# Recognizing a Sheet Edged with Acidic Residues and Loops

A β-sheet offers a helical binder no obvious deep pocket. At this site on a histidine kinase from Gammaproteobacteria (possibly just one domain of it), small and aromatic side chains lay among carboxylates and loops with exposed backbone. The chemical problem was to cover that surface while compensating its polar groups for the water they lost.

Target sequence: MLKLQKVITITALSLVSVASTAAYAEVTANAAATSNYLWRGQEQTSGDAAISGGIDYTNESGFYAGAWASNASWADEMTYELDLYAGFGGAINESVSYDVGYIYYAYPDAASTADADFSEIYGSISVKGFTFGAAVLATSAASGDGTDFADSLYLTADYAFAVGNNGTEIAFHLGHYSGDFIGDDNIIDYGIAVSKDGFTFGLSDTDIDGSDVKAYVAYSVDFTL

Starting binder, 63 residues: MAEFEEKINFSRELREIYEALKNGEITPEEAIRRLRVAAIKYRRKGKIAQAEIFEELEEYLKQ

Here is the predicted structure of the unmutated complex.
């Protein structure tokens, strides 16, 4: 028994070591500032500017995992959002790629009565410059009606293309957010953004009563660690 | 490969991978792995046009 367990342990450690030495992986970090943090067309910082940062692991199998944080202030005592996520992505063939994952939205210093944390399972398919996605509610810290699995659905369609060959990109976005988790009214969000060299200028709006078009500017940098 | 020469200036990372491959510093298999990881990273950041270029070169090299 002891000899067999040692052989199994040595074999498992050897396989992990070979896989680790053969795999290509990157650890990257990011930092950004935006004049307005919009999530699905909705202000997360009450119209104020936001700063954010994150760290990501990505390897050649398509596996990724990471964390990201930003200031946020849409609930009582809330000062920041912390996202934890993992998933898989990559090309299926020469025309199609995919991404599927899980994200946990944490709000660590929001008031305990806010019950703001939630998680989603998400997936997308990209064909050329088009990307079509869905996210469903997985878990919520809140309880009661509308807090169960799949009690929200966010559907997206995005189209992006390069302008010339100098790194300028134009992107169009359309989203539809529905389900009991978000209340009685569905929300459509839409926008356009132009980006180059880490700068983004965007316009975003929703069909929420009283919503106005929001213009924003952002700058982001990425670092390979 | 000539078809990508104008596109490699779209991104510093793409240019670095392309030049390393062209100079023999990495193999096509190594280039494929780097392009795959880059495409995943850029799509997740919403940099769709950049991701598409990485994916196009990756698929070209697999042929």
């Amino acid at each position: 028994m002891l000899k067999l367990q040692k052989v199994i342990t040595i074999t498992a450690l050897s396989l992990v070591s070979v896989a680790s030495t053969a795999a290509y992986a990157e650890v990257t970090a990011n930092a950004a500032a935006t004049s307005n943090y919009l999530w699905r067309g909705q202000e997360q910082t009450s119209g104020d500017a936001a700063i954010s940062g994150g760290i990501d692991y990505t390897n050649e199998s398509g596996f990724y995992a990471g964390a990201w944080a930003s200031n946020a202030s849409w609930a009582d005592e809330m000062t920041y959002e912390l996202d934890l996520y993992a998933g898989f992505g990559g090309a299926i063939n020469e025309s199609v790629s995919y991404d599927v994952g899980y994200i946990y939205y944490a709000y660590p210093d929001a008031a305990s009565t806010a019950d703001a944390d939630f998680s989603e399972i998400y997936g997308s398919i990209s064909v050329k410059g088009f990307t079509f996605g869905a996210a469903v509610l997985a878990t919520s810290a809140a309880s009661g009606d509308g807090t169960d699995f799949a009690d929200s659905l966010y559907l997206t369609a995005d189209y992006a293309f390069a302008v010339g060959n100098n790194g300028t990109e134009i992107a169009f976005h359309l989203g539809h957010y529905s389900g009991d988790f978000i209340g009685d009214d569905n929300i459509i969000d839409y926008g356009i953004a132009v980006s180059k060299d880490g700068f983004t200028f965007g316009l975003s709006d929703t069909d929420i009563d009283g919503s106005d078009v929001k213009a924003y500017v952002a700058y982001s940098v990425d670092f390979t660690l | 490969m000539a078809e990508f020469e104008e596109k490699i200036n779209f991104s510093r990372e793409l240019r670095e991978i392309y030049e390393a491959l062209k100079n023999g510093e990495i193999t096509p298999e190594e280039a494929i792995r780097r392009l795959r990881v880059a495409a995943i990273k850029y799509r997740r950041k919403g940099k769709i046009a950049q991701a598409e270029i990485f994916e196009e070169l990756e698929e070209y090299l697999k042929q």

The structures and binding effects described here, however plausible, were computed and not measured. Each candidate carried one or more swaps made in the best design so far, the incumbent, and was compared with it.

## Helix 3 and its neighbours

The first candidate was E6D+R43Y+E59L. The binder's Glu6 grazed the target's Asn165, its Arg43 in helix 3 hydrogen-bonded to Ser97 and Ser126, and its Glu59 in helix 4 rested on Glu94. Where these swaps were made, predicted affinity slipped. Asp6 and Leu59 kept the old contacts, but Tyr43 merely lay against the serines. The lost hydrogen bonds may have mattered, though no swap was isolated.

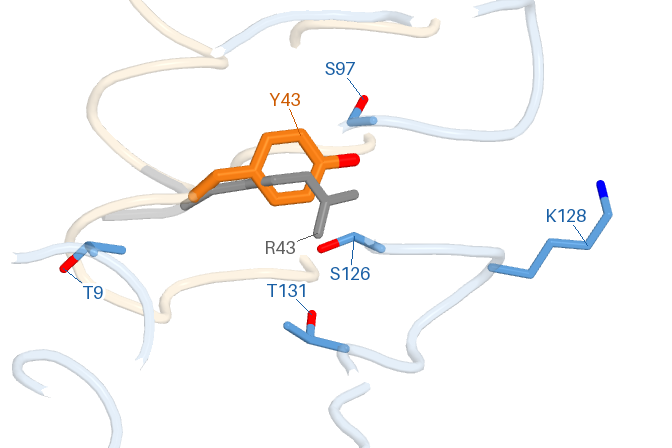
R43Y near the target's Ser97 and Ser126, with the old side chain gray, the new one orange and target residues blue. Dashes in these pictures mark polar contacts in a single prediction; the text follows the consensus of the predictions, so the two can differ.

R36Y replaced a helix 3 arginine that lay against the target's Glu60 and hydrogen-bonded to its backbone. The variant was predicted to be far less able to bind, and yielded no reliable model of the complex. A rigid, neutral ring probably could not reproduce arginine's reach and charge beside this acidic loop.

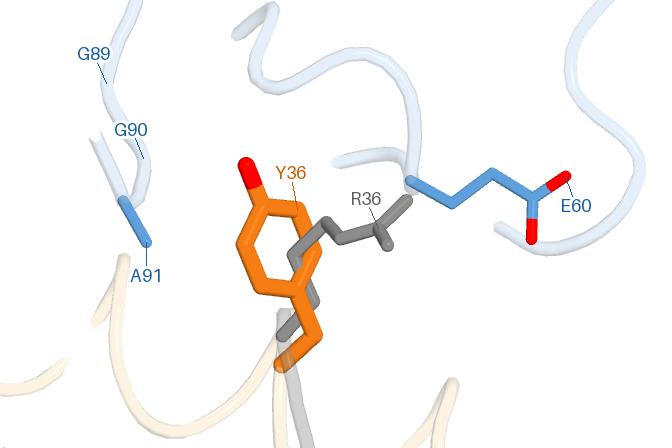
R36Y with the target's Glu60, Gly89, Gly90 and Ala91.

In F10Y+V37L+I48S, the binder's Phe10 had covered the target's Ala162, Asn165 and Gly167; its Val37 had nestled among Tyr24, Glu26 and Thr58 to Glu60; and its Ile48 had met Gly129, Ala160 and, through the backbone, Glu169. Predicted affinity turned out much lower. With the binding position uncertain, there were no new contacts to explain why.

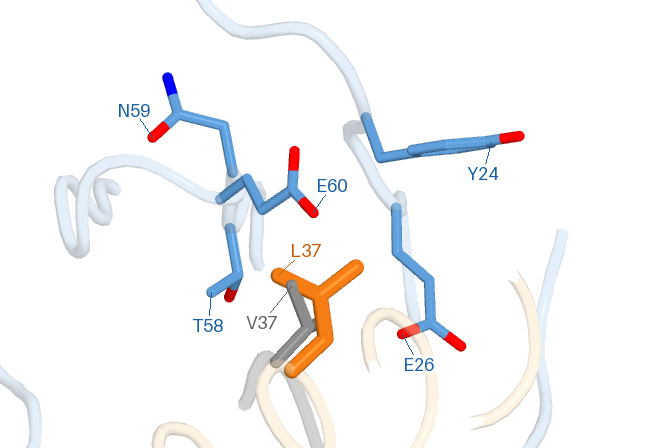
V37L among the target's Tyr24, Glu26, Thr58, Asn59 and Glu60.

R34E+I40A+A49S altered the binder's Arg34, on the target's Tyr24; Ile40, over Thr58, Gly62, Gly89 and Gly90; and Ala49, against Phe161, Ala162 and Glu169. The complex was expected to be far looser than the incumbent's, and could not be modelled with confidence. Reversing a charge near acidic residues or trimming the nonpolar cover over the glycines could each have contributed.

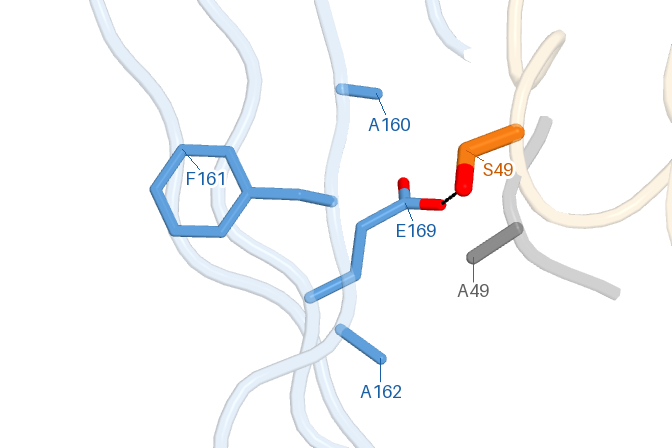
A49S beside the target's Ala160, Phe161, Ala162 and Glu169.

## The flanking helices

F10Y+Q50E+E59F changed the binder's Phe10, on the target's Asn165 loop; Gln50, which brushed Glu169; and Glu59, on Glu94. With these swaps, the binder was predicted to bind more avidly, and became the incumbent. Tyr10 kept its packing and added a hydrogen bond to the target's Thr168 backbone, Glu50 made no lasting contact, and Phe59 spread across Ala91, Ile92, Asn93 and Glu94. Both rings plausibly helped, and Phe59 also removed a carboxylate from beside another.

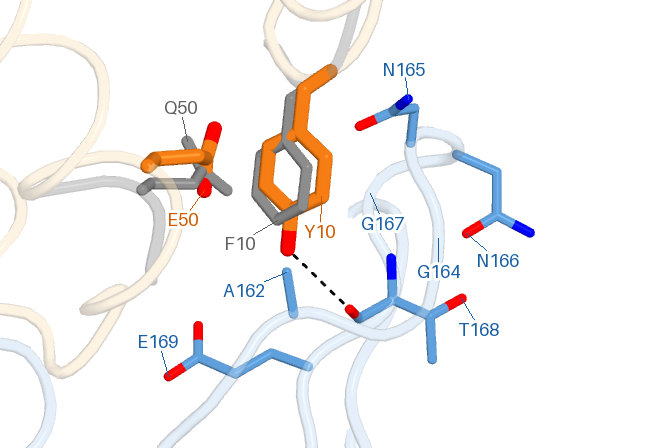
F10Y and Q50E along the target's Ala162 and Gly164 to Glu169.

E52N shortened a helix 4 residue that leaned on the target's Lys128 and hydrogen-bonded to the Gly129 backbone. After this swap, the binder was predicted to bind tighter, and it was carried forward. Asn52 bonded to the Lys128 backbone instead, and the binder's Arg43 settled against its serine partners, although Lys47 lost a salt bridge to the target's Asp222. A short, neutral amide seemed to suit this turn better than a carboxylate.

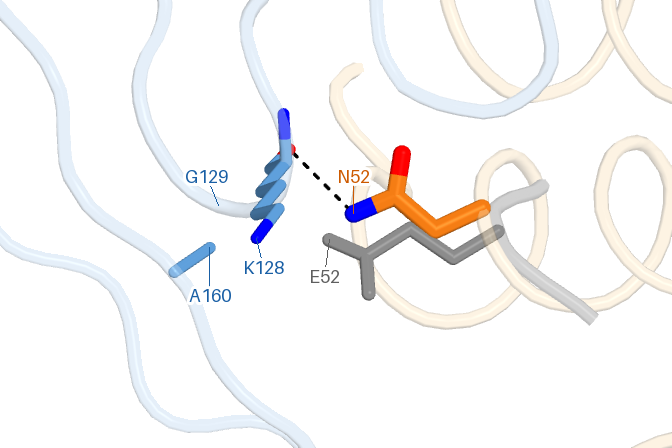
E52N with the target's Lys128, Gly129 and Ala160.

Y10H+G46L+F59G replaced the binder's Tyr10 on the target's Asn165 loop, its Phe59 on Ala91 to Glu94, and its loop residue Gly46, which skimmed Glu169. Where these swaps were made, predicted affinity fell steeply and no dependable arrangement emerged. Losing aromatic surface at both flanks was a plausible cause, as was stiffening the binder's loop.

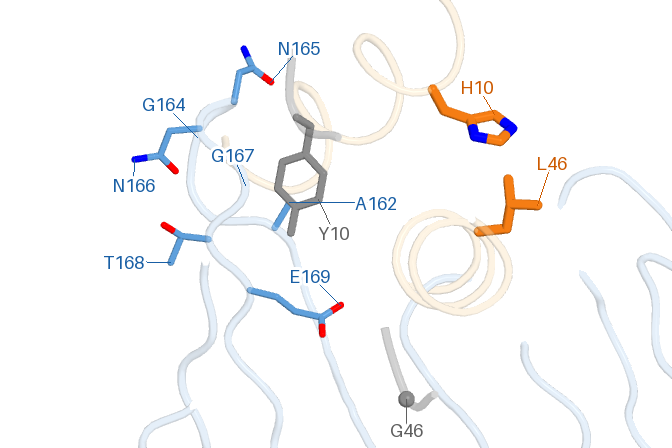
Y10H and G46L, laid onto the earlier design's pose, near the target's Ala162 and Gly164 to Glu169.

E13K+L57F changed the binder's Glu13 in helix 2, close to the like charge of the target's Glu26, and Leu57, which had no stable target contact. The variant was expected to be better able to bind, and became the incumbent. Lys13 formed a salt bridge with Glu26, while Phe57 stayed out of the interface. Turning repulsion into attraction was the simplest explanation, though Phe57 might have acted within the binder.

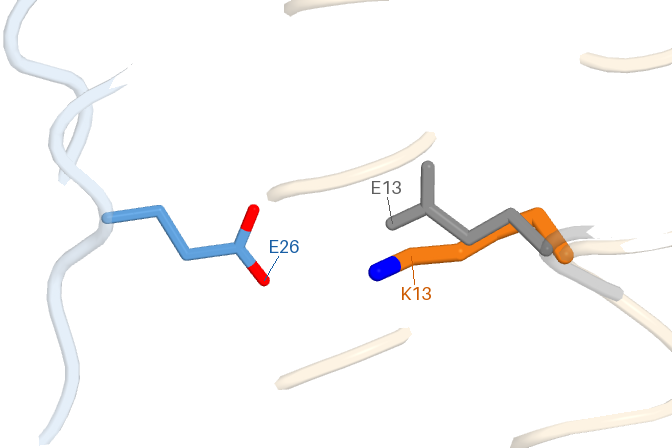
E13K beside the target's Glu26.

## Around the target's Tyr24 and Glu94

R34L+K47H replaced the binder's Arg34, on the target's Tyr24, and Lys47, which in this incumbent again paired with Asp222. Predicted affinity turned out much lower. Leu34 still touched Tyr24, but His47 lost the salt bridge and only grazed Glu169. Removing positive charges from an acidic surface probably outweighed the retained packing.

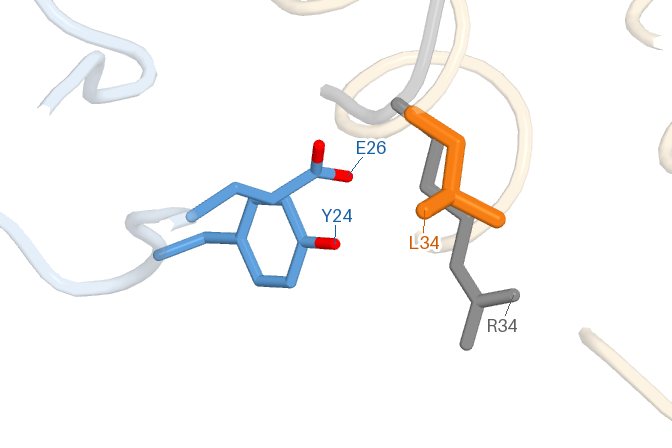
R34L with the target's Tyr24 and Glu26.

F59L alone exchanged the binder's ring on the target's Ala91 to Glu94 for a branched side chain. The modelled complex was far looser than the incumbent's. Leu59 reached only Glu94, suggesting that this stretch needed a broad side chain and that hydrophobicity alone was insufficient.

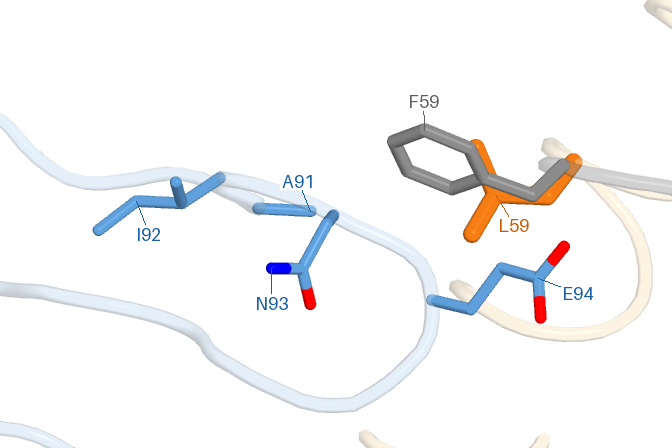
F59L against the target's Ala91, Ile92, Asn93 and Glu94.

R34Y+R43G+N52A altered the binder's contacts with the target's Tyr24, with Ser97 and Ser126, and with the Lys128 backbone, respectively. With these swaps, the binder was expected to bind far less avidly. Tyr34 stayed on Tyr24, but Gly43 and Ala52 no longer held the target. Their missing hydrogen bonds were a likely cost, and glycine may also have weakened helix 3.

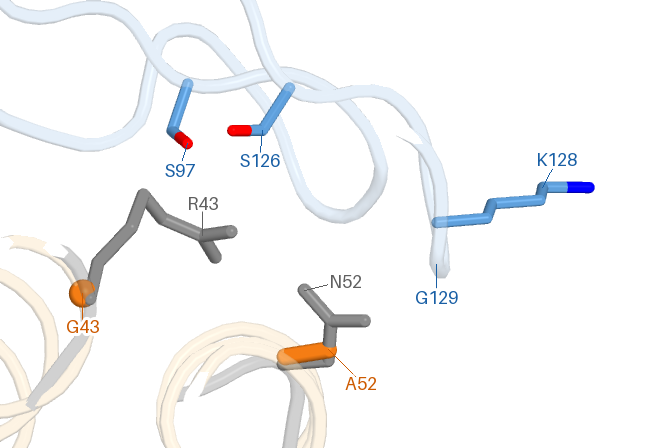
R43G and N52A with the target's Ser97, Ser126, Lys128 and Gly129.

R34K+V37L+K62E changed the binder's Arg34 and Val37, both on the target's Tyr24, and Lys62, which had no steady partner. After these swaps, the binder was predicted to bind much more loosely. Yet Lys34 gained a hydrogen bond to Tyr24 and a salt bridge to Glu26, Leu37 additionally reached Ala25, and Glu62 stayed clear. These local contacts did not explain the result. Farther away, the binder's Tyr10 lost hold of the target's Thr168, so the larger leucine may have shifted the fit.

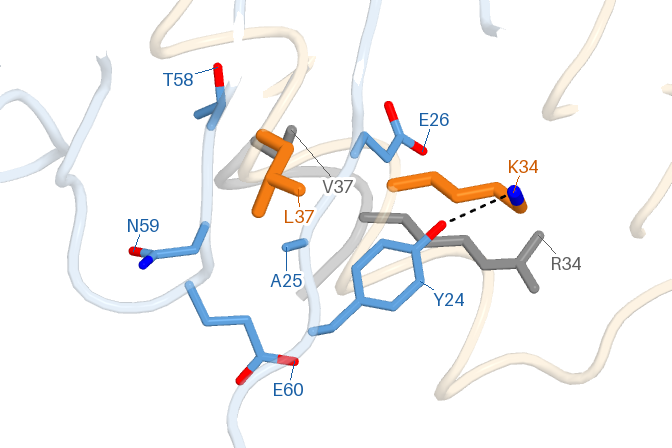
V37L and R34K among the target's Tyr24 to Glu26 and Thr58 to Glu60.

## Helix 4 and its approach

E56N neutralized a binder residue that only brushed the target's Glu94. Where it was made, predicted affinity slipped. Asn56 touched just as lightly, leaving no local explanation, although the binder's Arg43 lost its hydrogen bond to the target's Ser97.

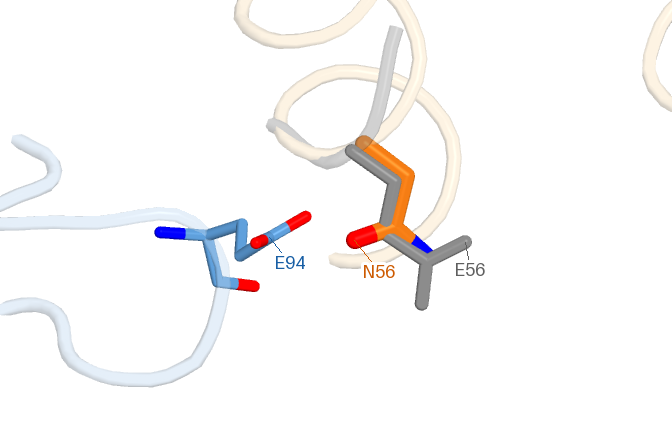
E56N near the target's Glu94.

K7E+F59Q changed the binder's Lys7, which skimmed the target's Asn165, and Phe59, on Ala91 to Glu94. The variant was predicted to be far less able to bind. Glu7 lost contact and Gln59 scarcely reached Glu94. As with leucine, the missing ring was a likely cause, though the charge reversal may have added to it.

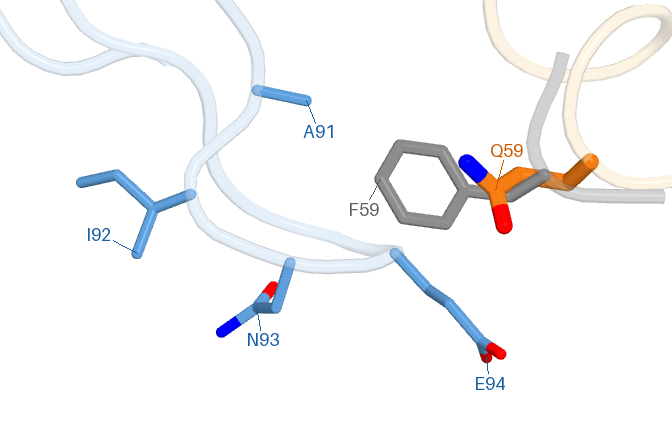
F59Q with the target's Ala91, Ile92, Asn93 and Glu94.

G46N+I48V altered the binder's Gly46, lightly touching the target's Glu169, and Ile48, on Ala160 with a backbone hydrogen bond to Glu169. Predicted affinity turned out essentially unchanged, and the incumbent stayed. The contacts all survived, presumably because valine still reached Ala160 and the backbone bond did not require isoleucine.

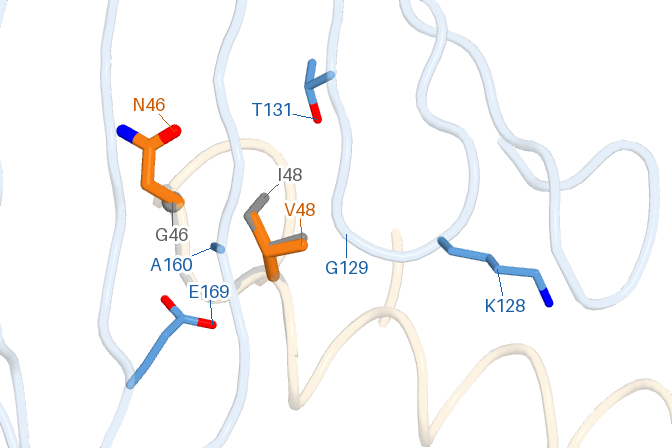
I48V and G46N near the target's Lys128, Gly129, Thr131, Ala160 and Glu169.

R36I+K45Q replaced the binder's Arg36, bonded to the target's Glu60 backbone, and Lys45, paired with Asp222. The complex was computed to be looser than the incumbent's. Ile36 kept only the packing, and Gln45 made a neutral hydrogen bond in place of the salt bridge. The binder's Lys41 also left Glu26 for Asp222. Weaker charge complementarity was a reasonable inference.

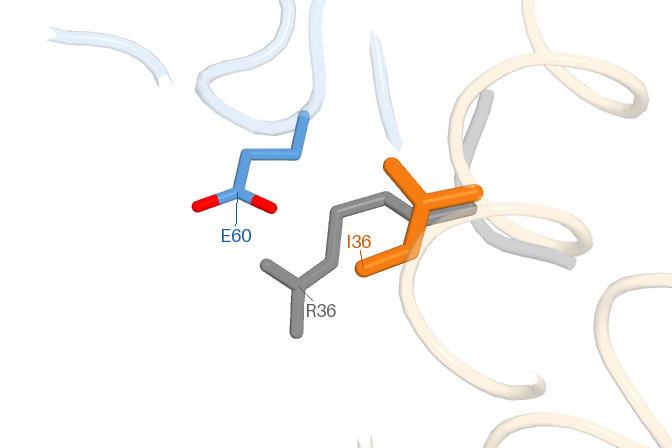
R36I beside the target's Glu60.

Y10K+R34E+F59V replaced the binder's Tyr10 on the target's Asn165 loop, Arg34 on Tyr24, and Phe59 on Ala91 to Glu94. With these swaps, the binder was expected to bind far less avidly, and its placement was uncertain. The lost rings and the new carboxylate near Glu26 could all have contributed.

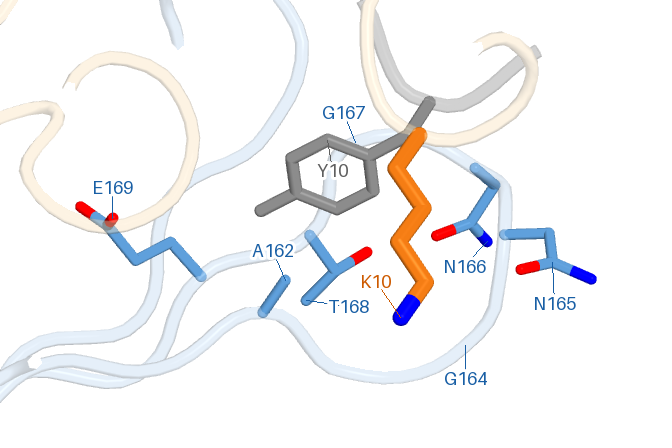
Y10K with the target's Ala162 and Gly164 to Glu169.

## The interface as a whole

The best design overall carried F10Y+E13K+Q50E+E52N+L57F+E59F. It was predicted to bind far better than the starting binder, through a confidently modelled interface.

Final sequence: MAEFEEKINYSRKLREIYEALKNGEITPEEAIRRLRVAAIKYRRKGKIAEANIFEEFEFYLKQ

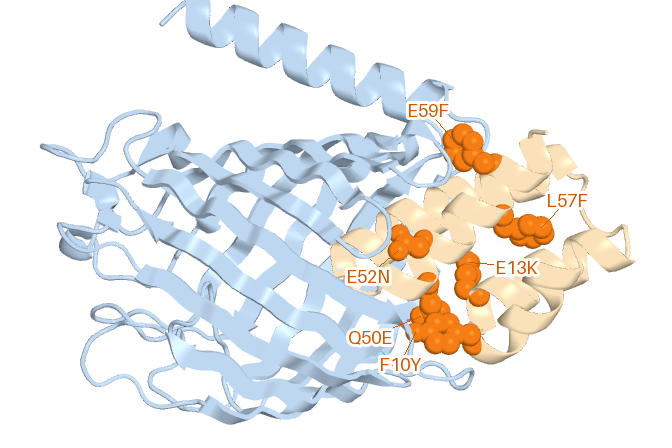
The final complex, with the target pale blue, the binder pale orange and side chains that differ from the start as orange spheres.

The predictions favored a positively charged binder face with aromatic flanks. The binder's Lys13 and Lys41 met the target's Glu26, its Arg33 and Arg36 met Glu60, and its Lys45 and Lys47 met Asp222. At the centre, the binder's Val37 and Ile40 supplied nonpolar packing, Arg44 lay on the target's Tyr64 and Tyr85, and Arg43 bonded to Ser97 and Ser126. The flanks favored a broad ring at binder position 59, a ring with a hydroxyl at 10 and a short amide at 52. Position 48 tolerated valine alongside Asn46.

Single swaps argued against leucine at 59, tyrosine at 36 and asparagine at 56. Combined swaps, less conclusively, argued against replacing Arg34 or Arg43, enlarging Val37, or removing the positive charges near the target's Asp222.